# Editing a minibinder against a Mutator family transposase

The target, a Mutator family transposase from Lactobacillales (possibly a single domain of it): MPQENNASWSTLLDKLQNQGIQQVSLVVTDGFKGLEQIISQAYPLAKQQCCLIHISRNLASKVKRADRAVILGQFKMIYRAENLEMAVQALEDFLAEWKLKYRKVMESLEKTDNLLTFYQFPYQIWHSMYSTNLIESLNKEIKH

The starting binder, 63 residues long: QEFTFEGVPVELTPNTRMILELELRREGDFLVRIARVYPVDLDDPGPDGAELAPTITLRQRIQ

A model of the two together, with the target as the first chain:
């Protein structure tokens, strides 16, 4: 599993570079094991960002139905904050509110590196981090 | 500078930021690894950048 998966990702990234995609500012991932190091080898200057849509779906799957709308709405306020400082405060408040009820889920989120990396970029980048069109476009490309 | 991806030219300027999205998906008996490239023009970051999301896909049969 790990070595074969790493080789497949390395092959894919090598193909991108051979097609001329030599510099990447930000890489968005679902947090697959070992992928961070592969990305760092292929694009050493790129920053890495966890896919916010995937994290949102993971949160929804791990909390009770009665809490989902509130939790997802509060998580949305974190990644749609005005700036990083406000996002960090919103994240801390969110974790403190839910850690007693969903300890493992909130501890996992608290330990997530690269959750708010996109705030280091100009604001024009931010919308791309939470647009559902990225996922729908991906589904079309797989169809052949 | 400029490159072509899947037959679509992509113009790179000093105000272009390249975003790469990596996803692993299961489709039936296959694991599908997808890389999507999103050039974002900081002067015009609208849907045009999202519509030019070139993709490389690797399909691998499970087992």
């Amino acid at each position: 599993m790990p070595q074969e998966n790493n080789a497949s990702w390395s092959t894919l990234l090598d193909k991108l570079q051979n097609q001329g995609i030599q510099q990447v500012s930000l890489v968005v991932t679902d947090g697959f094991k070992g992928l961070e190091q592969i990305i760092s080898q292929a694009y050493p200057l790129a920053k890495q960002q966890c896919c916010l849509i995937h994290i949102s779906r993971n949160l929804a799957s791990k909390v009770k139905r009665a809490d989902r709308a509130v939790i997802l709405g509060q998580f949305k306020m974190i990644y749609r904050a005005e700036n990083l400082e406000m996002a960090v405060q919103a994240l801390e408040d969110f974790l403190a509110e839910w850690k007693l009820k969903y300890r493992k889920v909130m501890e996992s989120l608290e330990k997530t590196d690269n959750l708010l990396t996109f705030y280091q970029f100009p604001y024009q980048i931010w919308h791309s981090m939470y647009s559902t069109n990225l996922i729908e476009s991906l589904n079309k490309e797989i169809k052949h | 500078q400029e490159f072509t991806f899947e037959g679509v030219p992509v113009e790179l300027t000093p105000n272009t930021r390249m975003i790469l999205e990596l996803e692993l998906r299961r489709e039936g008996d296959f694991l599908v690894r997808i890389a999507r490239v999103y050039p974002v023009d900081l002067d015009d970051p609208g849907p045009d950048g999202a519509e030019l999301a070139p993709t490389i896909t690797l399909r691998q049969r499970i087992q």

The site combines a target strand, Leu26 to Thr29, with nearby helices and loops. The binder's strand 2 pairs with that strand through backbone hydrogen bonds, while strands 1, 3 and 4 meet the region from target Ser8 to Ile21. A binder loop reaches target Pro122, Gln124 and Ile125.

Structures and outcomes alike are computed here, so every verdict comes from a prediction and none from an experiment. Each step is made on the best design so far and compared with it.

## Strands 1 and 2 and the loop

Step 1 is E6K, and predicted binding is unchanged. Binder position 6, on strand 1, has no lasting contact with the target as either Glu or Lys, which probably explains why reversing its charge matters so little. Binder Ala35 loses its contact with target Leu16 at no apparent cost. The edit is not kept.

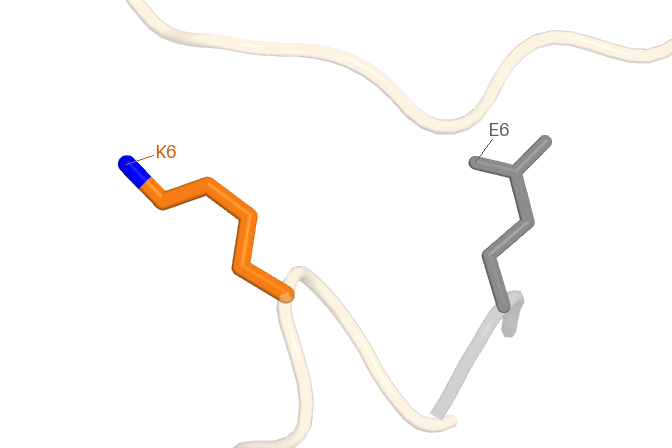
E6K with the old binder laid onto the new pose, in the scheme of old side chain gray, new one orange and target residues blue, though none is close enough to be drawn here. These views use one predicted model apiece and draw its polar contacts as dashes; the discussion ignores those that don't recur across predictions.

Step 2 combines R25P and L42I, for a large predicted loss. Binder Arg25 has no stable target contact, but Leu42, in the loop, rests against target Pro122, Gln124 and Ile125 and makes a backbone hydrogen bond to Gln124. The variant cannot be placed reliably. Proline could disrupt strand 2 by removing a backbone NH, or the branched Ile could fit the loop's site poorly. Both edits are dropped.

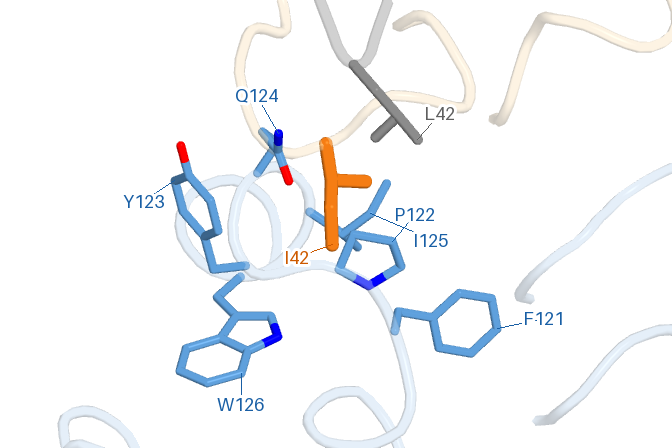
L42I, with the variant laid onto the earlier pose beside target Phe121 to Trp126.

## Along the paired strand and its neighbors

With M18T and L24R in step 3, predicted binding stays about level. Binder Met18 lies against target Val24 and pairs with the backbone of Ser25 and Leu26. Thr18 gives up that packing, pairs with Gln23 and Ser25, and adds a hydrogen bond to the Gln23 backbone. Binder Arg24 keeps the contact Leu24 had with target Phe32 and gains a backbone hydrogen bond to Asp30. The pose shifts, taking binder Ile19 off target Ile125 and Met129, so gains and losses may cancel. Neither edit is kept.

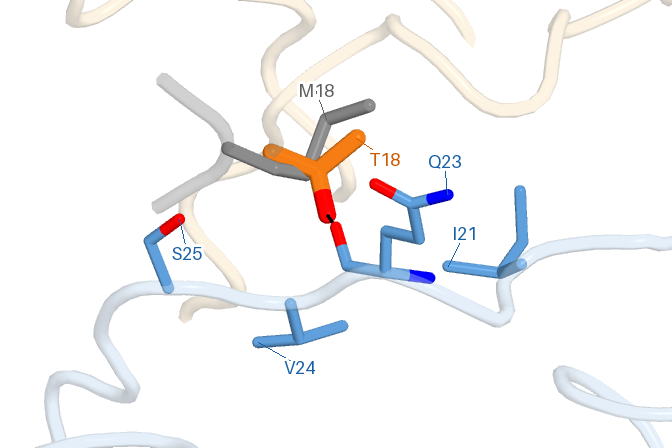
M18T next to target Ile21, Gln23, Val24 and Ser25.

Step 4, M18L with E21M, also makes no real difference to predicted binding. Binder Leu18 retains target Val24 and reaches Ile21, though it pairs only with Ser25. Binder Met21 sits against target Val28 just as Glu21 did. Both new side chains seem to do much the same job as the old ones, and the best design so far stands.

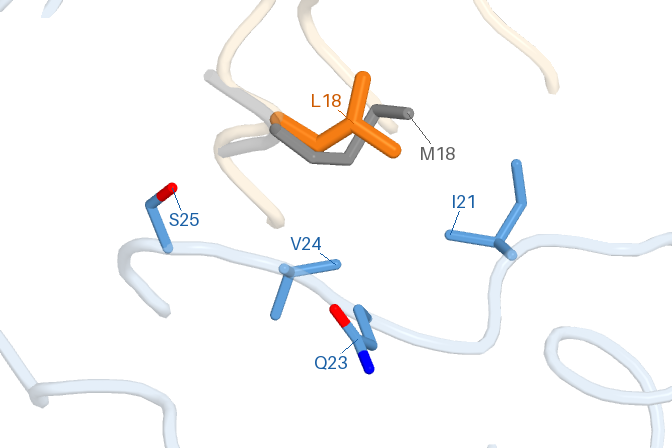
M18L with target Ile21, Gln23, Val24 and Ser25 around it.

In step 5, I19G and V37E together are expected to hurt badly. Binder Ile19 normally covers target Ile125 and Met129, and Val37, on strand 3, touches target Ile21. The variant has no dependable pose. Glycine removes a hydrophobic side chain and favors strands poorly, while glutamate brings charge to a nonpolar contact. Either could be responsible, and both are discarded.

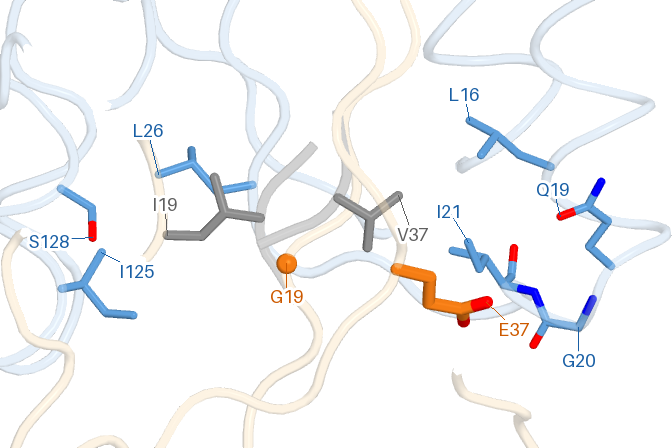
I19G and V37E, with the variant laid onto the earlier pose near target Leu16, Ile21, Leu26, Ile125 and Ser128.

Step 6 makes the single edit L22Y, which is computed to be strongly unfavorable. Binder Leu22 fills a largely hydrophobic pocket of target Trp9, Leu13, Val27, Thr29, Leu35 and Ile39, and pairs with the Val28 backbone. Tyr22 keeps all of this except Leu13. The likely problem is fit, since a rigid ring with a polar hydroxyl can touch the same walls without sitting comfortably between them. Leu22 stays.

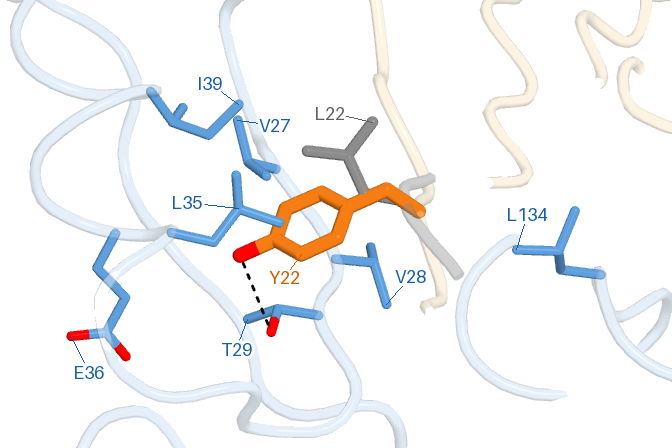
L22Y among target Val27, Val28, Thr29, Leu35, Glu36, Ile39 and Leu134.

E23N, in step 7, leaves predicted binding where it was. Binder Glu23 only grazes target Trp9 and Leu138, whereas Asn23 forms a hydrogen bond to Asp30. A new hydrogen bond need not pay off, perhaps because both partners could otherwise bond with water. The edit is not carried forward.

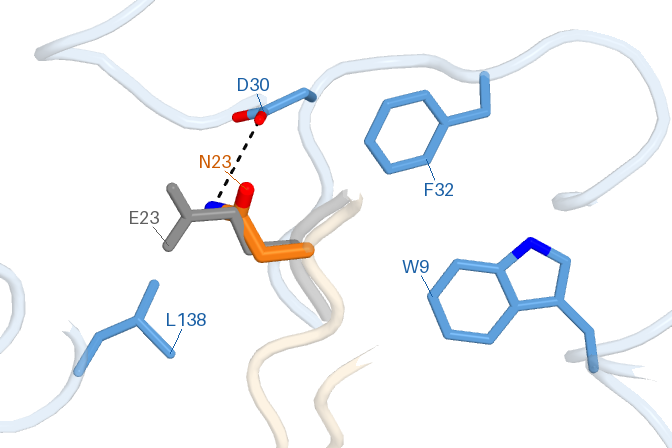
E23N near target Trp9, Asp30, Phe32 and Leu138.

Step 8 pairs I34P with Y38W on strand 3, and the variant is predicted to bind more weakly. Binder Ile34 brushes target Trp9 and Leu12, but Pro34 makes no lasting contact. Trp38 lies against target Ser128 and Met129, where Tyr38 met Leu134. The pose shifts, and binder Leu42 loses target Pro122. A proline within the strand and a bulkier ring are both plausible causes, and neither is kept.

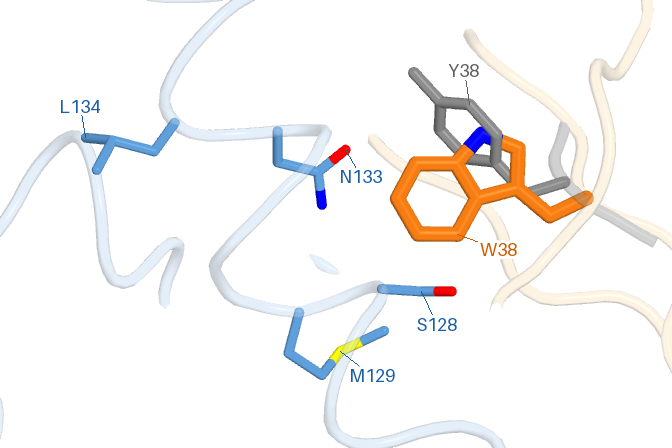
Y38W beside target Ser128, Met129, Asn133 and Leu134.

For M18R in step 9, the result is a large predicted loss. The variant has no reliable pose to set against Met18's packing on target Val24 and its backbone pairing. Thr and Leu were both tolerated here, each alongside another edit, so methionine itself seems dispensable. A long, charged side chain probably suits this partly nonpolar spot poorly. Met18 remains.

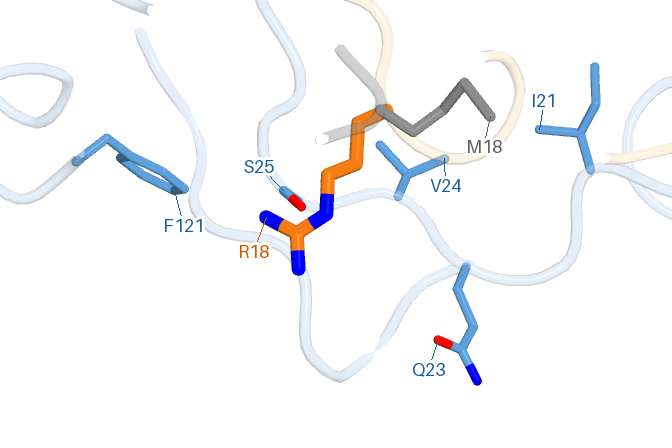
M18R, with the variant laid onto the earlier pose near target Ile21, Gln23, Val24, Ser25 and Phe121.

## The loop and the end of strand 2

Step 10 is L42H, and predicted binding is sharply reduced. His42 holds none of Leu42's contacts with target Pro122, Gln124 and Ile125, including the backbone hydrogen bond. The pose shifts, with binder Pro45 leaving Gln124 and Ile19 leaving Met129. This suggests that Leu42 anchors the loop in a way a polar ring cannot. It also makes L42I a possible contributor in step 2, without proving it. The edit is rejected.

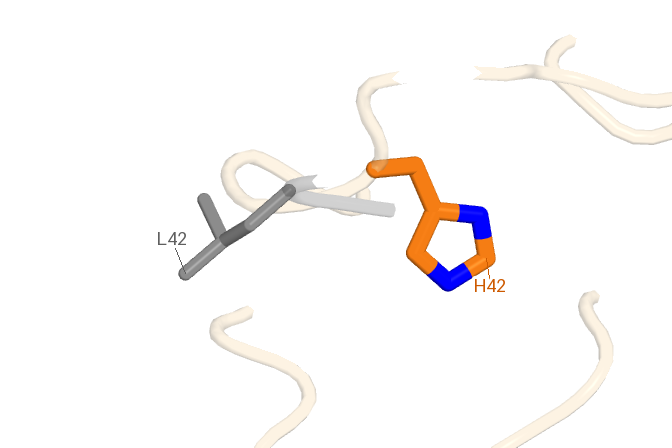
L42H with the old binder laid onto the new pose, where no target residue is near enough to be drawn.

Step 11 brings L24E and P45D, and together they give a predicted gain. Binder Glu24 still lies against target Phe32, as Leu and Arg did, so that contact apparently does not need a wholly nonpolar side chain. Asp45 only skims target Tyr123, where Pro45 rested on Gln124. Elsewhere, binder Phe3 gains target Leu12, and Arg33 hydrogen bonds to Ser8 and the Asn5 backbone, while Met18 loses its pairing with Leu26. The benefit may come from this resettling, and neither edit can be credited alone. Both go into the new best design so far.

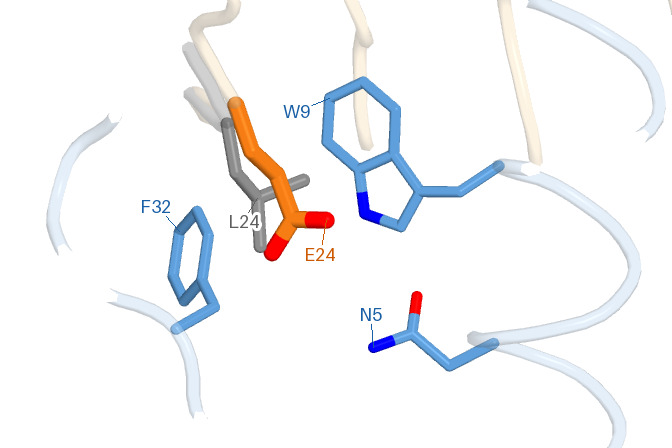
L24E beside target Asn5, Trp9 and Phe32.

## Around the rim of the interface

I56V, in step 12, has no appreciable effect on predicted binding. In the best design so far, binder Ile56 on strand 4 touches target Ile21, and Val56 does the same. The extra carbon of Ile appears to add little, and the edit is not adopted.

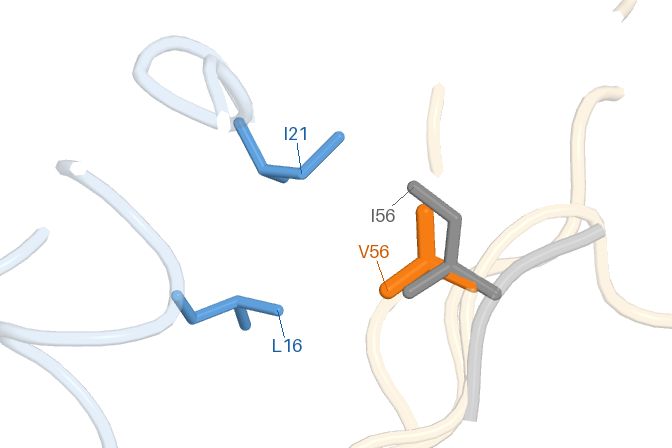
I56V next to target Leu16 and Ile21.

Step 13, G7Q, is expected to help. Neither Gly7 nor Gln7 on the binder's strand 1 holds a contact with the target, so the contacts do not explain the result. Replacing a flexible glycine might steady the binder's own fold, but that is conjecture. Gln7 joins the best design so far.

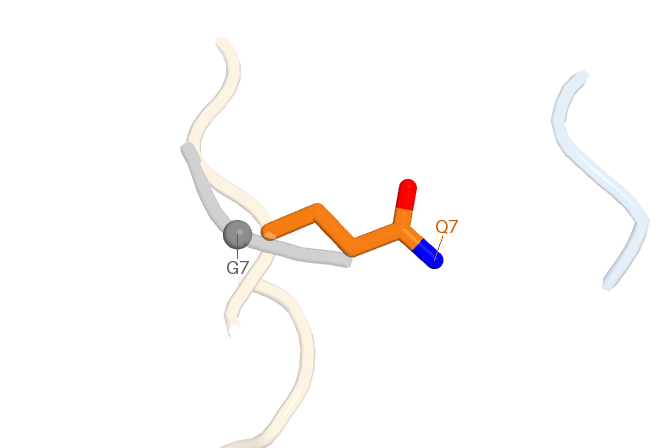
G7Q, with no target residue close enough to be drawn.

With E24D and R59F in step 14, the binder is predicted to bind much more weakly. By now binder Glu24 only lightly touches target Trp9, Asp30 and Phe32, and Arg59 on strand 4 has no stable contact. The variant takes a different pose, with Phe59 against target His54 and Asp24 grazing Leu134. Asp is shorter and less suited to strands than Glu, and an exposed Phe could favor another placement. The two effects cannot be separated, and both edits are dropped.

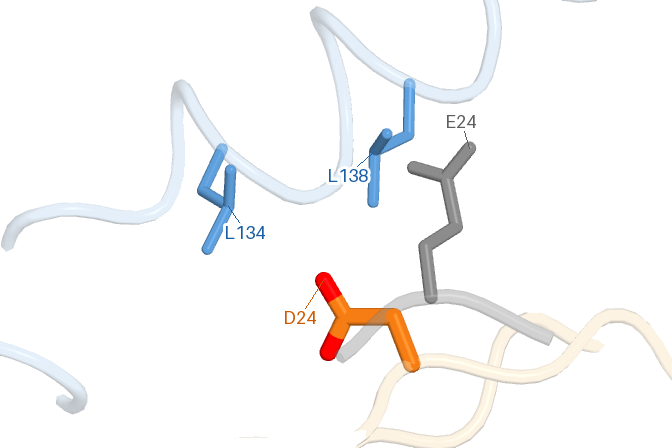
E24D with the old binder laid onto the new pose, near target Leu134 and Leu138.

Step 15 tries V8T, and predicted binding holds steady. Binder position 8 stays clear of the target either way, and Thr preserves the branched shape that suits a strand. Val8 is retained.

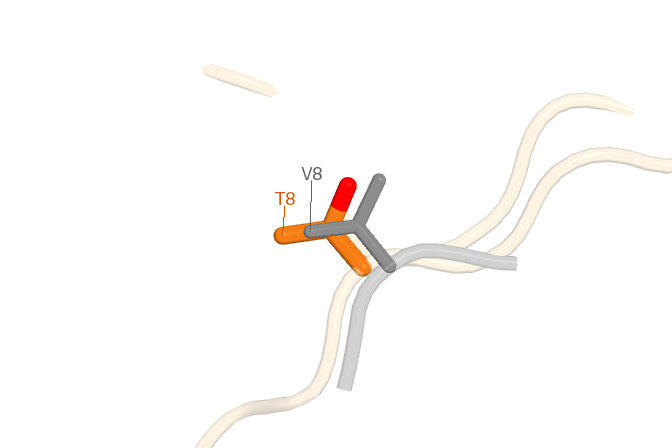
V8T, with no target residue in drawing range.

In step 16, L31I is computed to be neutral. Neither side chain at this strand 3 position of the binder makes a lasting target contact, so exchanging similar hydrophobic residues would be expected to matter little. Leu31 stays.

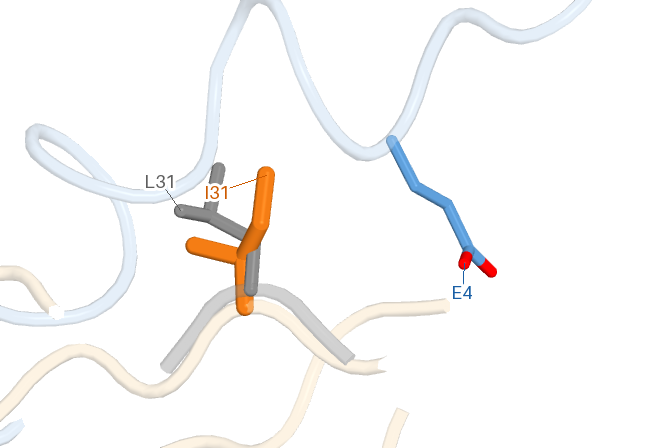
L31I with target Glu4 nearby.

## The whole interface

The best design overall comes from step 13 and carries G7Q, L24E and P45D: QEFTFEQVPVELTPNTRMILELEERREGDFLVRIARVYPVDLDDDGPDGAELAPTITLRQRIQ

Its modelled interface is confident, and its predicted binding is far better than at the start. In this complex, binder Asp45 hydrogen bonds to target Tyr123, and binder Gln60 to target Ser8.

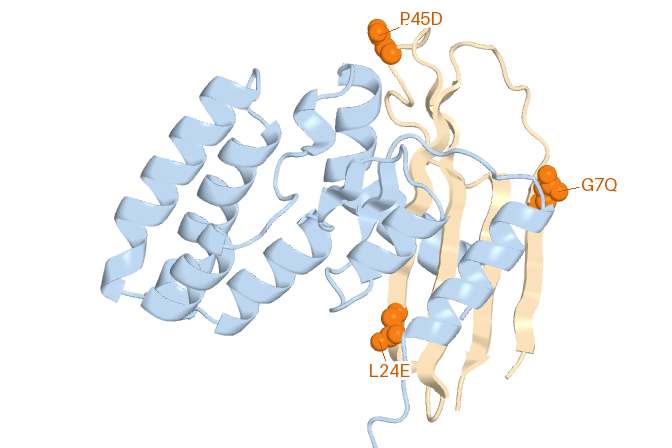
The whole final complex, with the target pale blue, the binder pale orange and side chains that differ from the start as orange spheres.

The predictions favor a binder strand paired with target Ser25 to Val28, carrying aliphatic side chains on both faces. Leu22 fills the pocket by target Trp9, Leu35 and Ile39, and Leu42 holds the loop against Pro122 and Gln124. These two have the clearest support from single edits. Binder Leu20 meets target Leu16, Val24, Val27 and Tyr43, while Ile19 covers Ile125 and Met129. Binder Phe3, Val37 and Leu58 add nonpolar cover from target Leu12 to Ile21, and Arg33 supplies hydrogen bonds near Ser8. Those roles rest mainly on modelled contacts.

At the binder's edges, the predictions favor Glu24 together with Asp45, and Gln over Gly at position 7. Position 18 appears to want an uncharged side chain, and position 56 accepts Ile or Val. They argue against Tyr at 22, Arg at 18 and His at 42. With less certainty, because these edits came in pairs, they also disfavor strand prolines, Ile at 42, Trp at 38, Gly at 19 with Glu at 37, and Asp at 24 with Phe at 59.